# Substitutions in a minibinder against a bacterial ABM domain-containing protein

The binder covers a surface of a bacterial ABM domain-containing protein where helices lie beside β-strands, presenting aromatic and aliphatic side chains among polar ones. The 72-residue minibinder meets this surface mainly through its second and third helices.

Target sequence: MAVFAIFTYEVKPGRLNDFMAKLGEAASPKFNSEIMPQSVRLFRNTVPGPDTDSLILVIEYADMAAYGARTAFENQNSEWKQLFSSQPDSPEILRSVQLLTEFTP

Starting binder sequence: SKRAAAERLLRLAEGLPTREKLNSQALVRFGLSALARGTREGLRPFEEFMRALAEMVQDEPEMIRVIRAALS

The predicted pose of the binder on its target:
Amino acid sequence: MAVFAIFTYEVKPGRLNDFMAKLGEAASPKFNSEIMPQSVRLFRNTVPGPDTDSLILVIEYADMAAYGARTAFENQNSEWKQLFSSQPDSPEILRSVQLLTEFTP
Amino acid sequence: SKRAAAERLLRLAEGLPTREKLNSQALVRFGLSALARGTREGLRPFEEFMRALAEMVQDEPEMIRVIRAALS
Repeated sequence: MAVFAIFTYEVKPGRLNDFMAKLGEAASPKFNSEIMPQSVRLFRNTVPGPDTDSLILVIEYADMAAYGARTAFENQNSEWKQLFSSQPDSPEILRSVQLLTEFTP
Repeated sequence: SKRAAAERLLRLAEGLPTREKLNSQALVRFGLSALARGTREGLRPFEEFMRALAEMVQDEPEMIRVIRAALS
């Protein structure tokens, strides 16, 4: 059953291009692993209010094992960890991670 | 209990860097939601989530001990 990992980011004022460059580097072939996401989509929250301007990255995995395996690769790759380490000058703040499956009652 | 193990894992994950913490806690919370159904179907997804978590935090010996106890 497909698993969707939902990363909610806040992008600091004027820093959108810097964050997009970071996502571009994250997509480079040097970070390929045996297990890869089935899809990666980026959304912008356009609802007026405190969540306006948040970016929502939706990553689809074939199943929970695929999510675990890819995330384990990321947690053990020092260059990946350096890229996403939280620093005062980072363009983004990762606010939350959620895991979803499709609801089909 | 599996619920008690999951709650301990949420607390242990607080010591991880932000991205690792949030991924680990999201997985644990997803597993807790499966257990809340209180069925055999809920138990199987929980065990799947714990195995994925063990792979994600393989360098964390205390978390691994809690996961293994919850799967036994």

All structures and effects on binding described here are computed, with none measured at the bench. Each trial is built on and compared with the parent, the best design so far.

## Trial 1: A26L

Binder A26, in helix 2, rests against target strand residues V97 and L99. Introduced into this binder, A26L is a large setback for predicted binding. The variant has no reliable placement on the target, probably because leucine needs more room than this close approach allows.

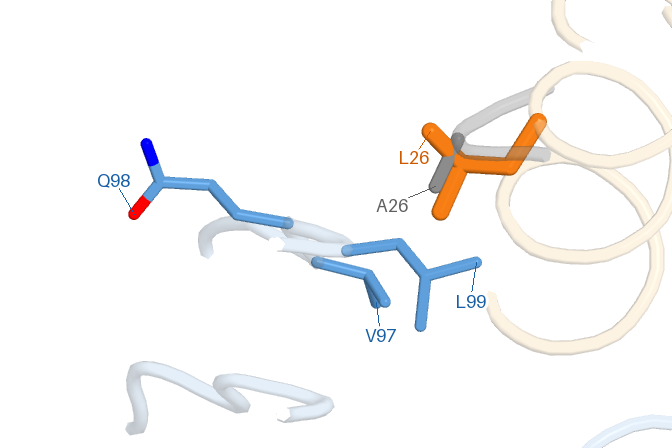
A26L beside target V97, Q98 and L99, with the old side chain gray, the new one orange and target residues blue. In every panel, a dashed line is a polar contact in that particular model; a bond that most other predictions lack is treated as absent in the text.

## Trial 2: E20Y

Binder E20, in helix 2, lies against target N75. Built from the parent, the E20Y variant is predicted to be much the weaker binder. No dependable complex emerges, and the aromatic ring may be too bulky beside the target helix.

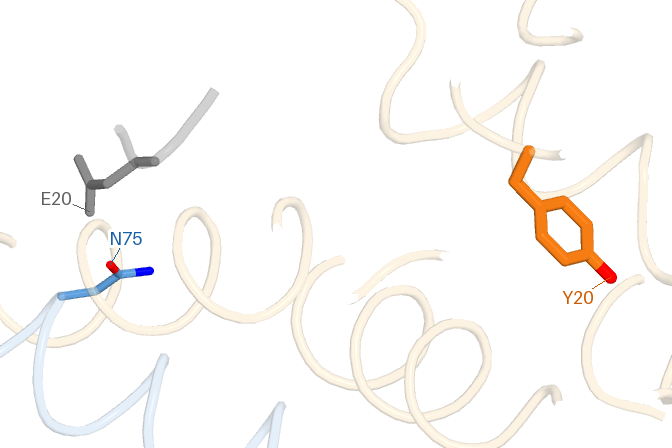
E20Y laid onto the parent's pose, near target N75.

## Trial 3: E55F

Binder E55, in helix 3, contacts target A69 and A72. If E55F is made, the binder is expected to bind far worse. F55 only grazes target G68 and A72, suggesting that a rigid ring fits poorly against this stretch of small residues.

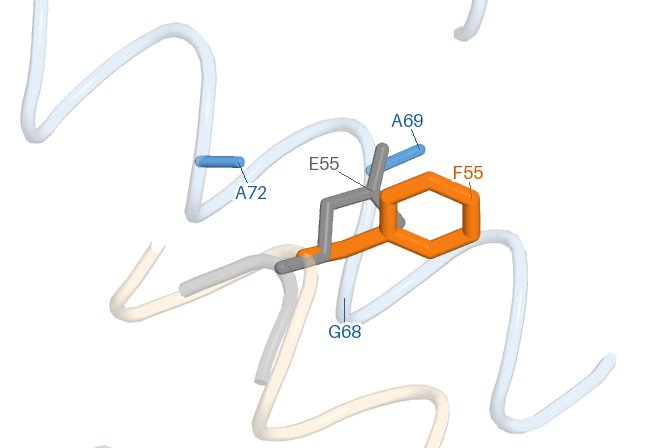
E55F with target G68, A69 and A72.

## Trial 4: L27A

Binder L27, in helix 2, touches target M64 and L99. The modelled interaction of the L27A variant gains strength, making it the new parent. A27 hardly reaches either residue. Binder A52 now meets target M64, while binder F30 trades M64 for target L100. Removing bulk may let the neighboring side chains settle more comfortably.

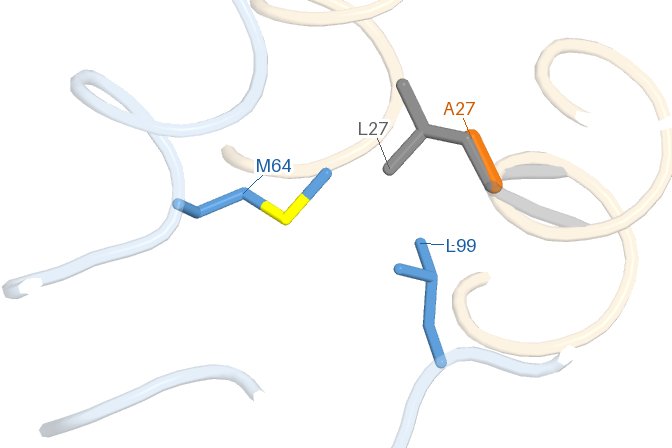
L27A with target M64 and L99.

## Trial 5: M56L

Binder M56, in helix 3, lies over target Y67, G68 and T71 and has a backbone hydrogen bond to N75. If the binder takes on M56L, its predicted engagement is severely impaired. The bound arrangement becomes uncertain. Branched leucine may be unable to follow the path of methionine's slender, flexible side chain.

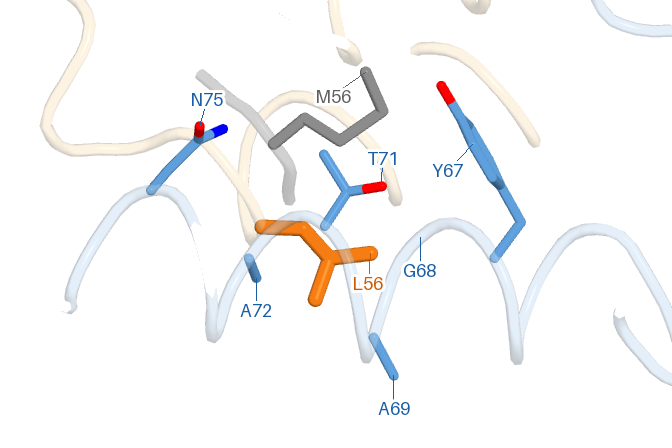
M56L with target Y67, G68, T71 and N75.

## Trial 6: E55R

Binder E55 sits against target A69 and A72, and arginine reverses its charge. In this binder, E55R is a roughly neutral change for computed binding, so the parent stays. R55 keeps the A69 contact, and the sign of the charge seems to matter little here.

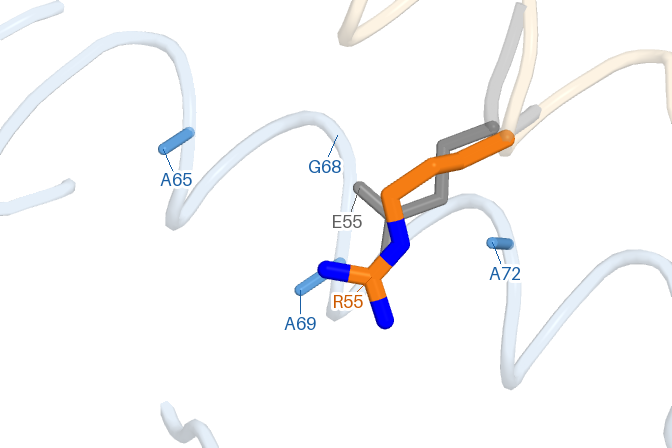
E55R with target A65, G68, A69 and A72.

## Trial 7: L22R

Binder L22, in helix 2, nestles against target strand residues L94, S96 and V97. The L22R variant is modelled as a far weaker binder than the parent. It cannot be placed with confidence, plausibly because a long, charged side chain is costly to bury on this largely nonpolar patch.

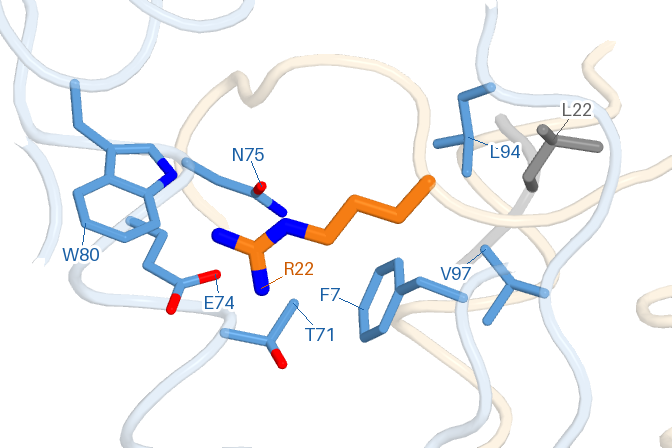
L22R laid onto the parent's pose, with target residues including F7, W80, L94 and V97.

## Trial 8: L22K+F30M

Binder L22 contacts target L94, S96 and V97, while F30, farther along helix 2, covers target L99, L100 and T101. With L22K+F30M, the binder is predicted to bind much worse. No trustworthy pose results. Burying lysine is a plausible cause, but the two effects cannot be separated.

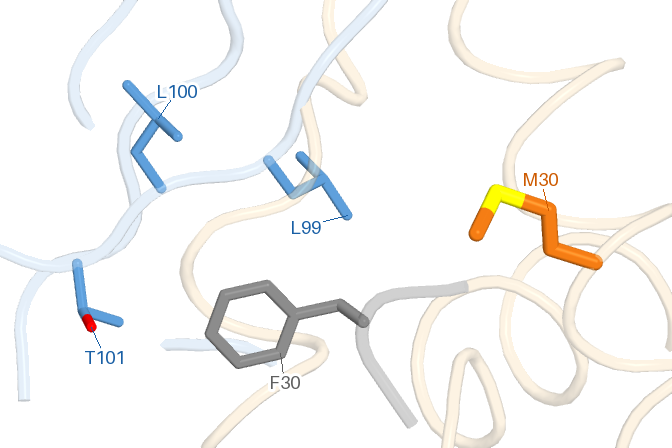
F30M laid onto the parent's pose, with target L99, L100 and T101.

## Trial 9: L22N

Asparagine puts an uncharged amide where binder L22 meets target L94, S96 and V97. The computed interaction loses a great deal of strength against the parent. Placement is again uncertain. Since asparagine roughly resembles leucine in shape, the position probably needs hydrophobic character.

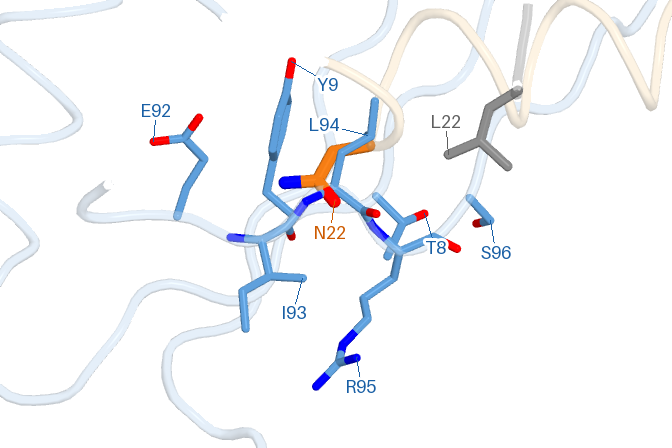
L22N laid onto the parent's pose, near target Y9, L94, R95 and S96.

## Trial 10: L22V

Valine offers a shorter hydrophobic side chain at the contact between binder L22 and target L94, S96 and V97. If the binder takes on L22V, its engagement is expected to be badly impaired. This variant also lacks a convincing pose, suggesting that leucine's reach, or its greater preference for helices, matters too.

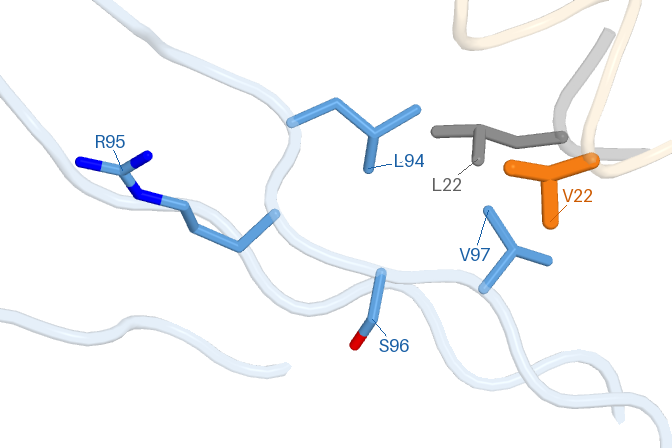
L22V with target L94, R95, S96 and V97.

## Trial 11: P45E+E55R

In helix 3, binder P45 has no consistent target contact, while E55 touches target A69 and A72. Introduced together, P45E+E55R improves predicted binding, and both substitutions join L27A in the parent. E45 brushes target M1, and R55 skims target A65, G68, A69, A72 and Q76. These faint contacts explain little. Because E55R alone is neutral, the gain points to P45E, alone or in concert with it. Replacing proline may steady the helix.

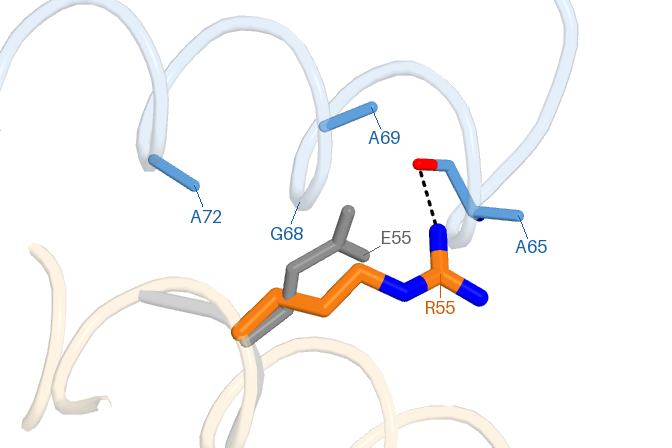
E55R in the double variant, with target A65, G68, A69 and A72.

## Trial 12: E20Y+N23M

Binder E20 touches target N75, and its helix 2 neighbor N23 contacts target F7 and T71 and hydrogen-bonds to Y67. Built from the parent, E20Y+N23M is predicted to be far the weaker binder. Y20 reaches target T71, N75 and K81. M23 meets target F7, Y67, T71 and V97, with only a backbone hydrogen bond to Y67, and binder R19 loses target F7. E20Y is already very unfavorable alone in trial 2, so the cost of N23M is unclear.

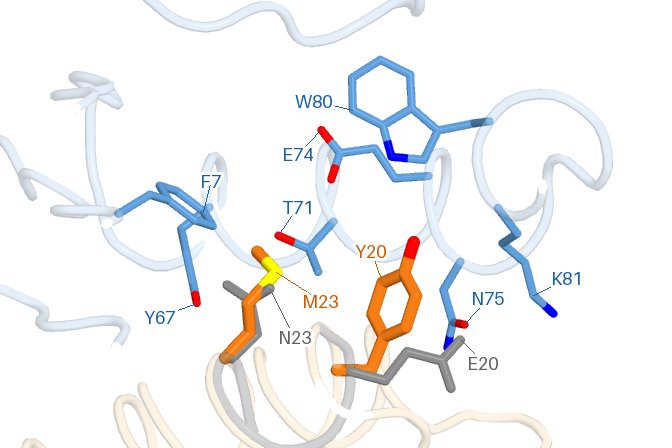
E20Y+N23M with target F7, Y67, T71, N75 and K81.

## Trial 13: F49T

Binder F49, in helix 3, leans on target M64. If F49T is made, the binder is expected to bind better, and the substitution is carried forward. T49 still touches M64. Binder F30 returns from target L100 to M64, and binder R19 loses target F7. As with L27A, a smaller side chain may relieve crowding around M64.

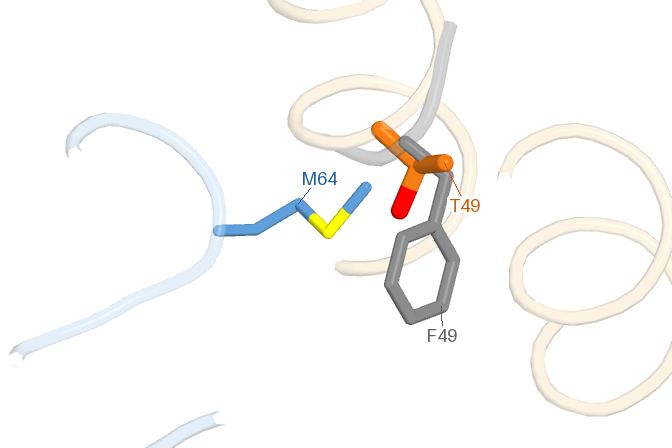
F49T with target M64.

## Trial 14: A52I+R55L

In helix 3, binder A52 touches target M64, and binder R55 touches target A69. The modelled interaction of A52I+R55L keeps about the strength of the parent, which is retained. I52 contacts target M64 and A65, and L55 shifts to target A72. Binder T49 loses M64, while binder R19 regains target F7. These exchanges may simply balance.

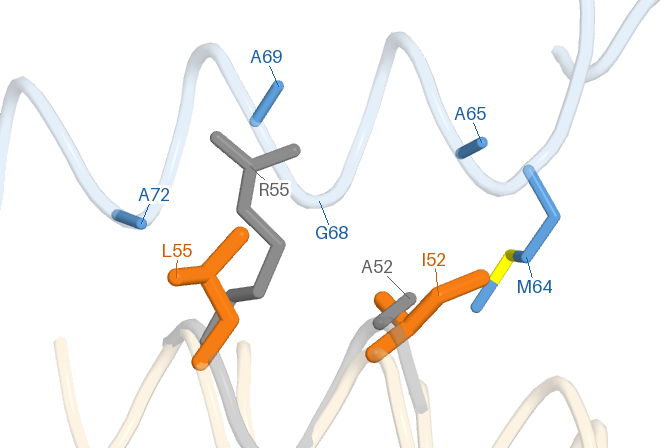
A52I+R55L with target M64, A65, G68, A69 and A72.

## Trial 15: N23F+A52S

Binder N23 contacts target F7 and T71 and makes side-chain and backbone hydrogen bonds to Y67, while binder A52 meets target M64. If the binder takes on N23F+A52S, its predicted engagement is impaired. F23 touches target F7, Y67, T71 and V97 but keeps only the backbone bond. S52 stays against target M64 and hydrogen-bonds to the backbone of M64 and G68, while binder Q58 loses its packing against target Q76. Losing the amide's hydrogen bond may outweigh the added contacts, though neither substitution is tested alone.

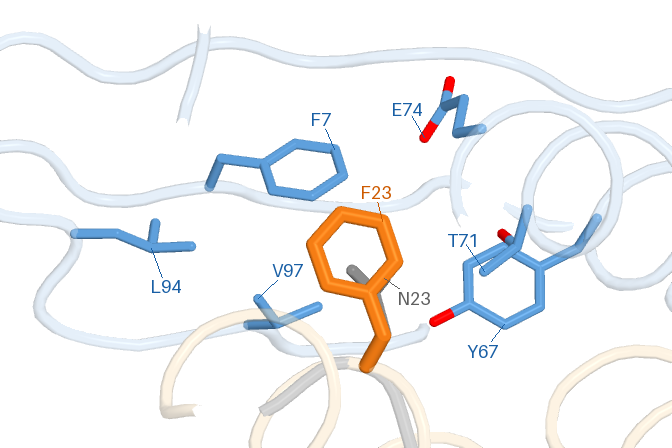
N23F with target F7, Y67, T71 and V97.

## Trial 16: E20S

Serine shortens binder E20, which rests on target N75, and removes its charge. In this binder, E20S is about neutral for computed binding and is not kept. S20 scarcely reaches N75, so that contact seems dispensable, and the earlier tyrosine result more likely reflects bulk than lost charge.

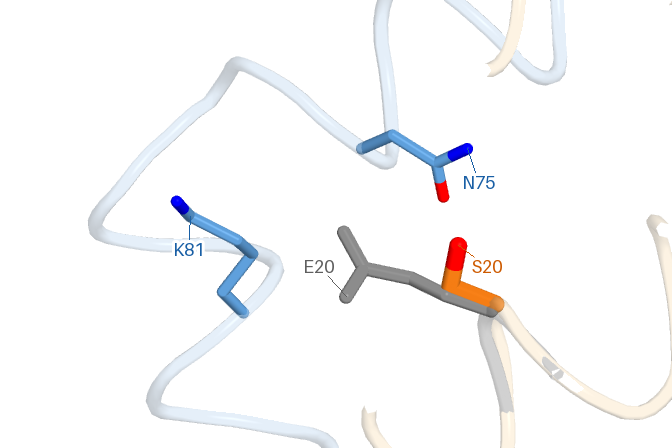
E20S with target N75 and K81.

## Trial 17: F30Y

Binder F30 lies against target M64, L99 and T101. The F30Y variant is predicted to be neither clearly stronger nor weaker, and the parent stands. Y30 keeps the same partners, suggesting that the ring does the packing and the hydroxyl is merely accommodated.

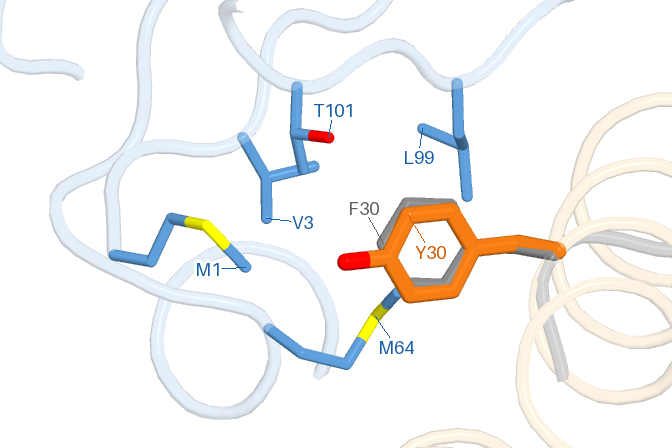
F30Y with target M1, V3, M64, L99 and T101.

## The final design: L27A+P45E+F49T+E55R

The best design of the series carries L27A+P45E+F49T+E55R. It is predicted to bind far better than the start, and its interface is modelled with confidence.

Final binder sequence: SKRAAAERLLRLAEGLPTREKLNSQAAVRFGLSALARGTREGLREFEETMRALARMVQDEPEMIRVIRAALS

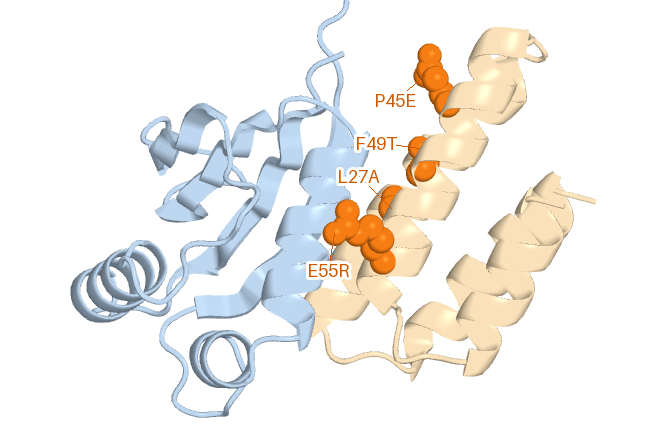
The final complex, with the target pale blue, the binder pale orange and side chains that differ from the start as orange spheres.

## What this target wants from a binder

The predictions favor a close hydrophobic fit between binder helix 2 and the target strands. That means leucine at binder position 22 against target L94, S96 and V97, and a small alanine at 26 against target V97 and L99. Either phenylalanine or tyrosine serves at binder position 30. Against the target's helical surface around Y67 and T71, they favor binder M56 and probably N23, whose replacements are tested only in pairs. Binder R19 hydrogen-bonds to target Y9 and binder Q58 touches target Q76, but neither is varied.

Around target M64, the predictions prefer modest side chains, alanine at binder position 27 and threonine at 49. They also favor glutamate over proline at 45, at least alongside R55. Binder position 20 accepts glutamate or serine, and 55 accepts either charge, or leucine when paired with A52I.

The binder substitutions to avoid, according to these predictions, are charged, polar or shorter residues at 22, added bulk at 26, leucine at 56, and aromatic rings at 20 or 55.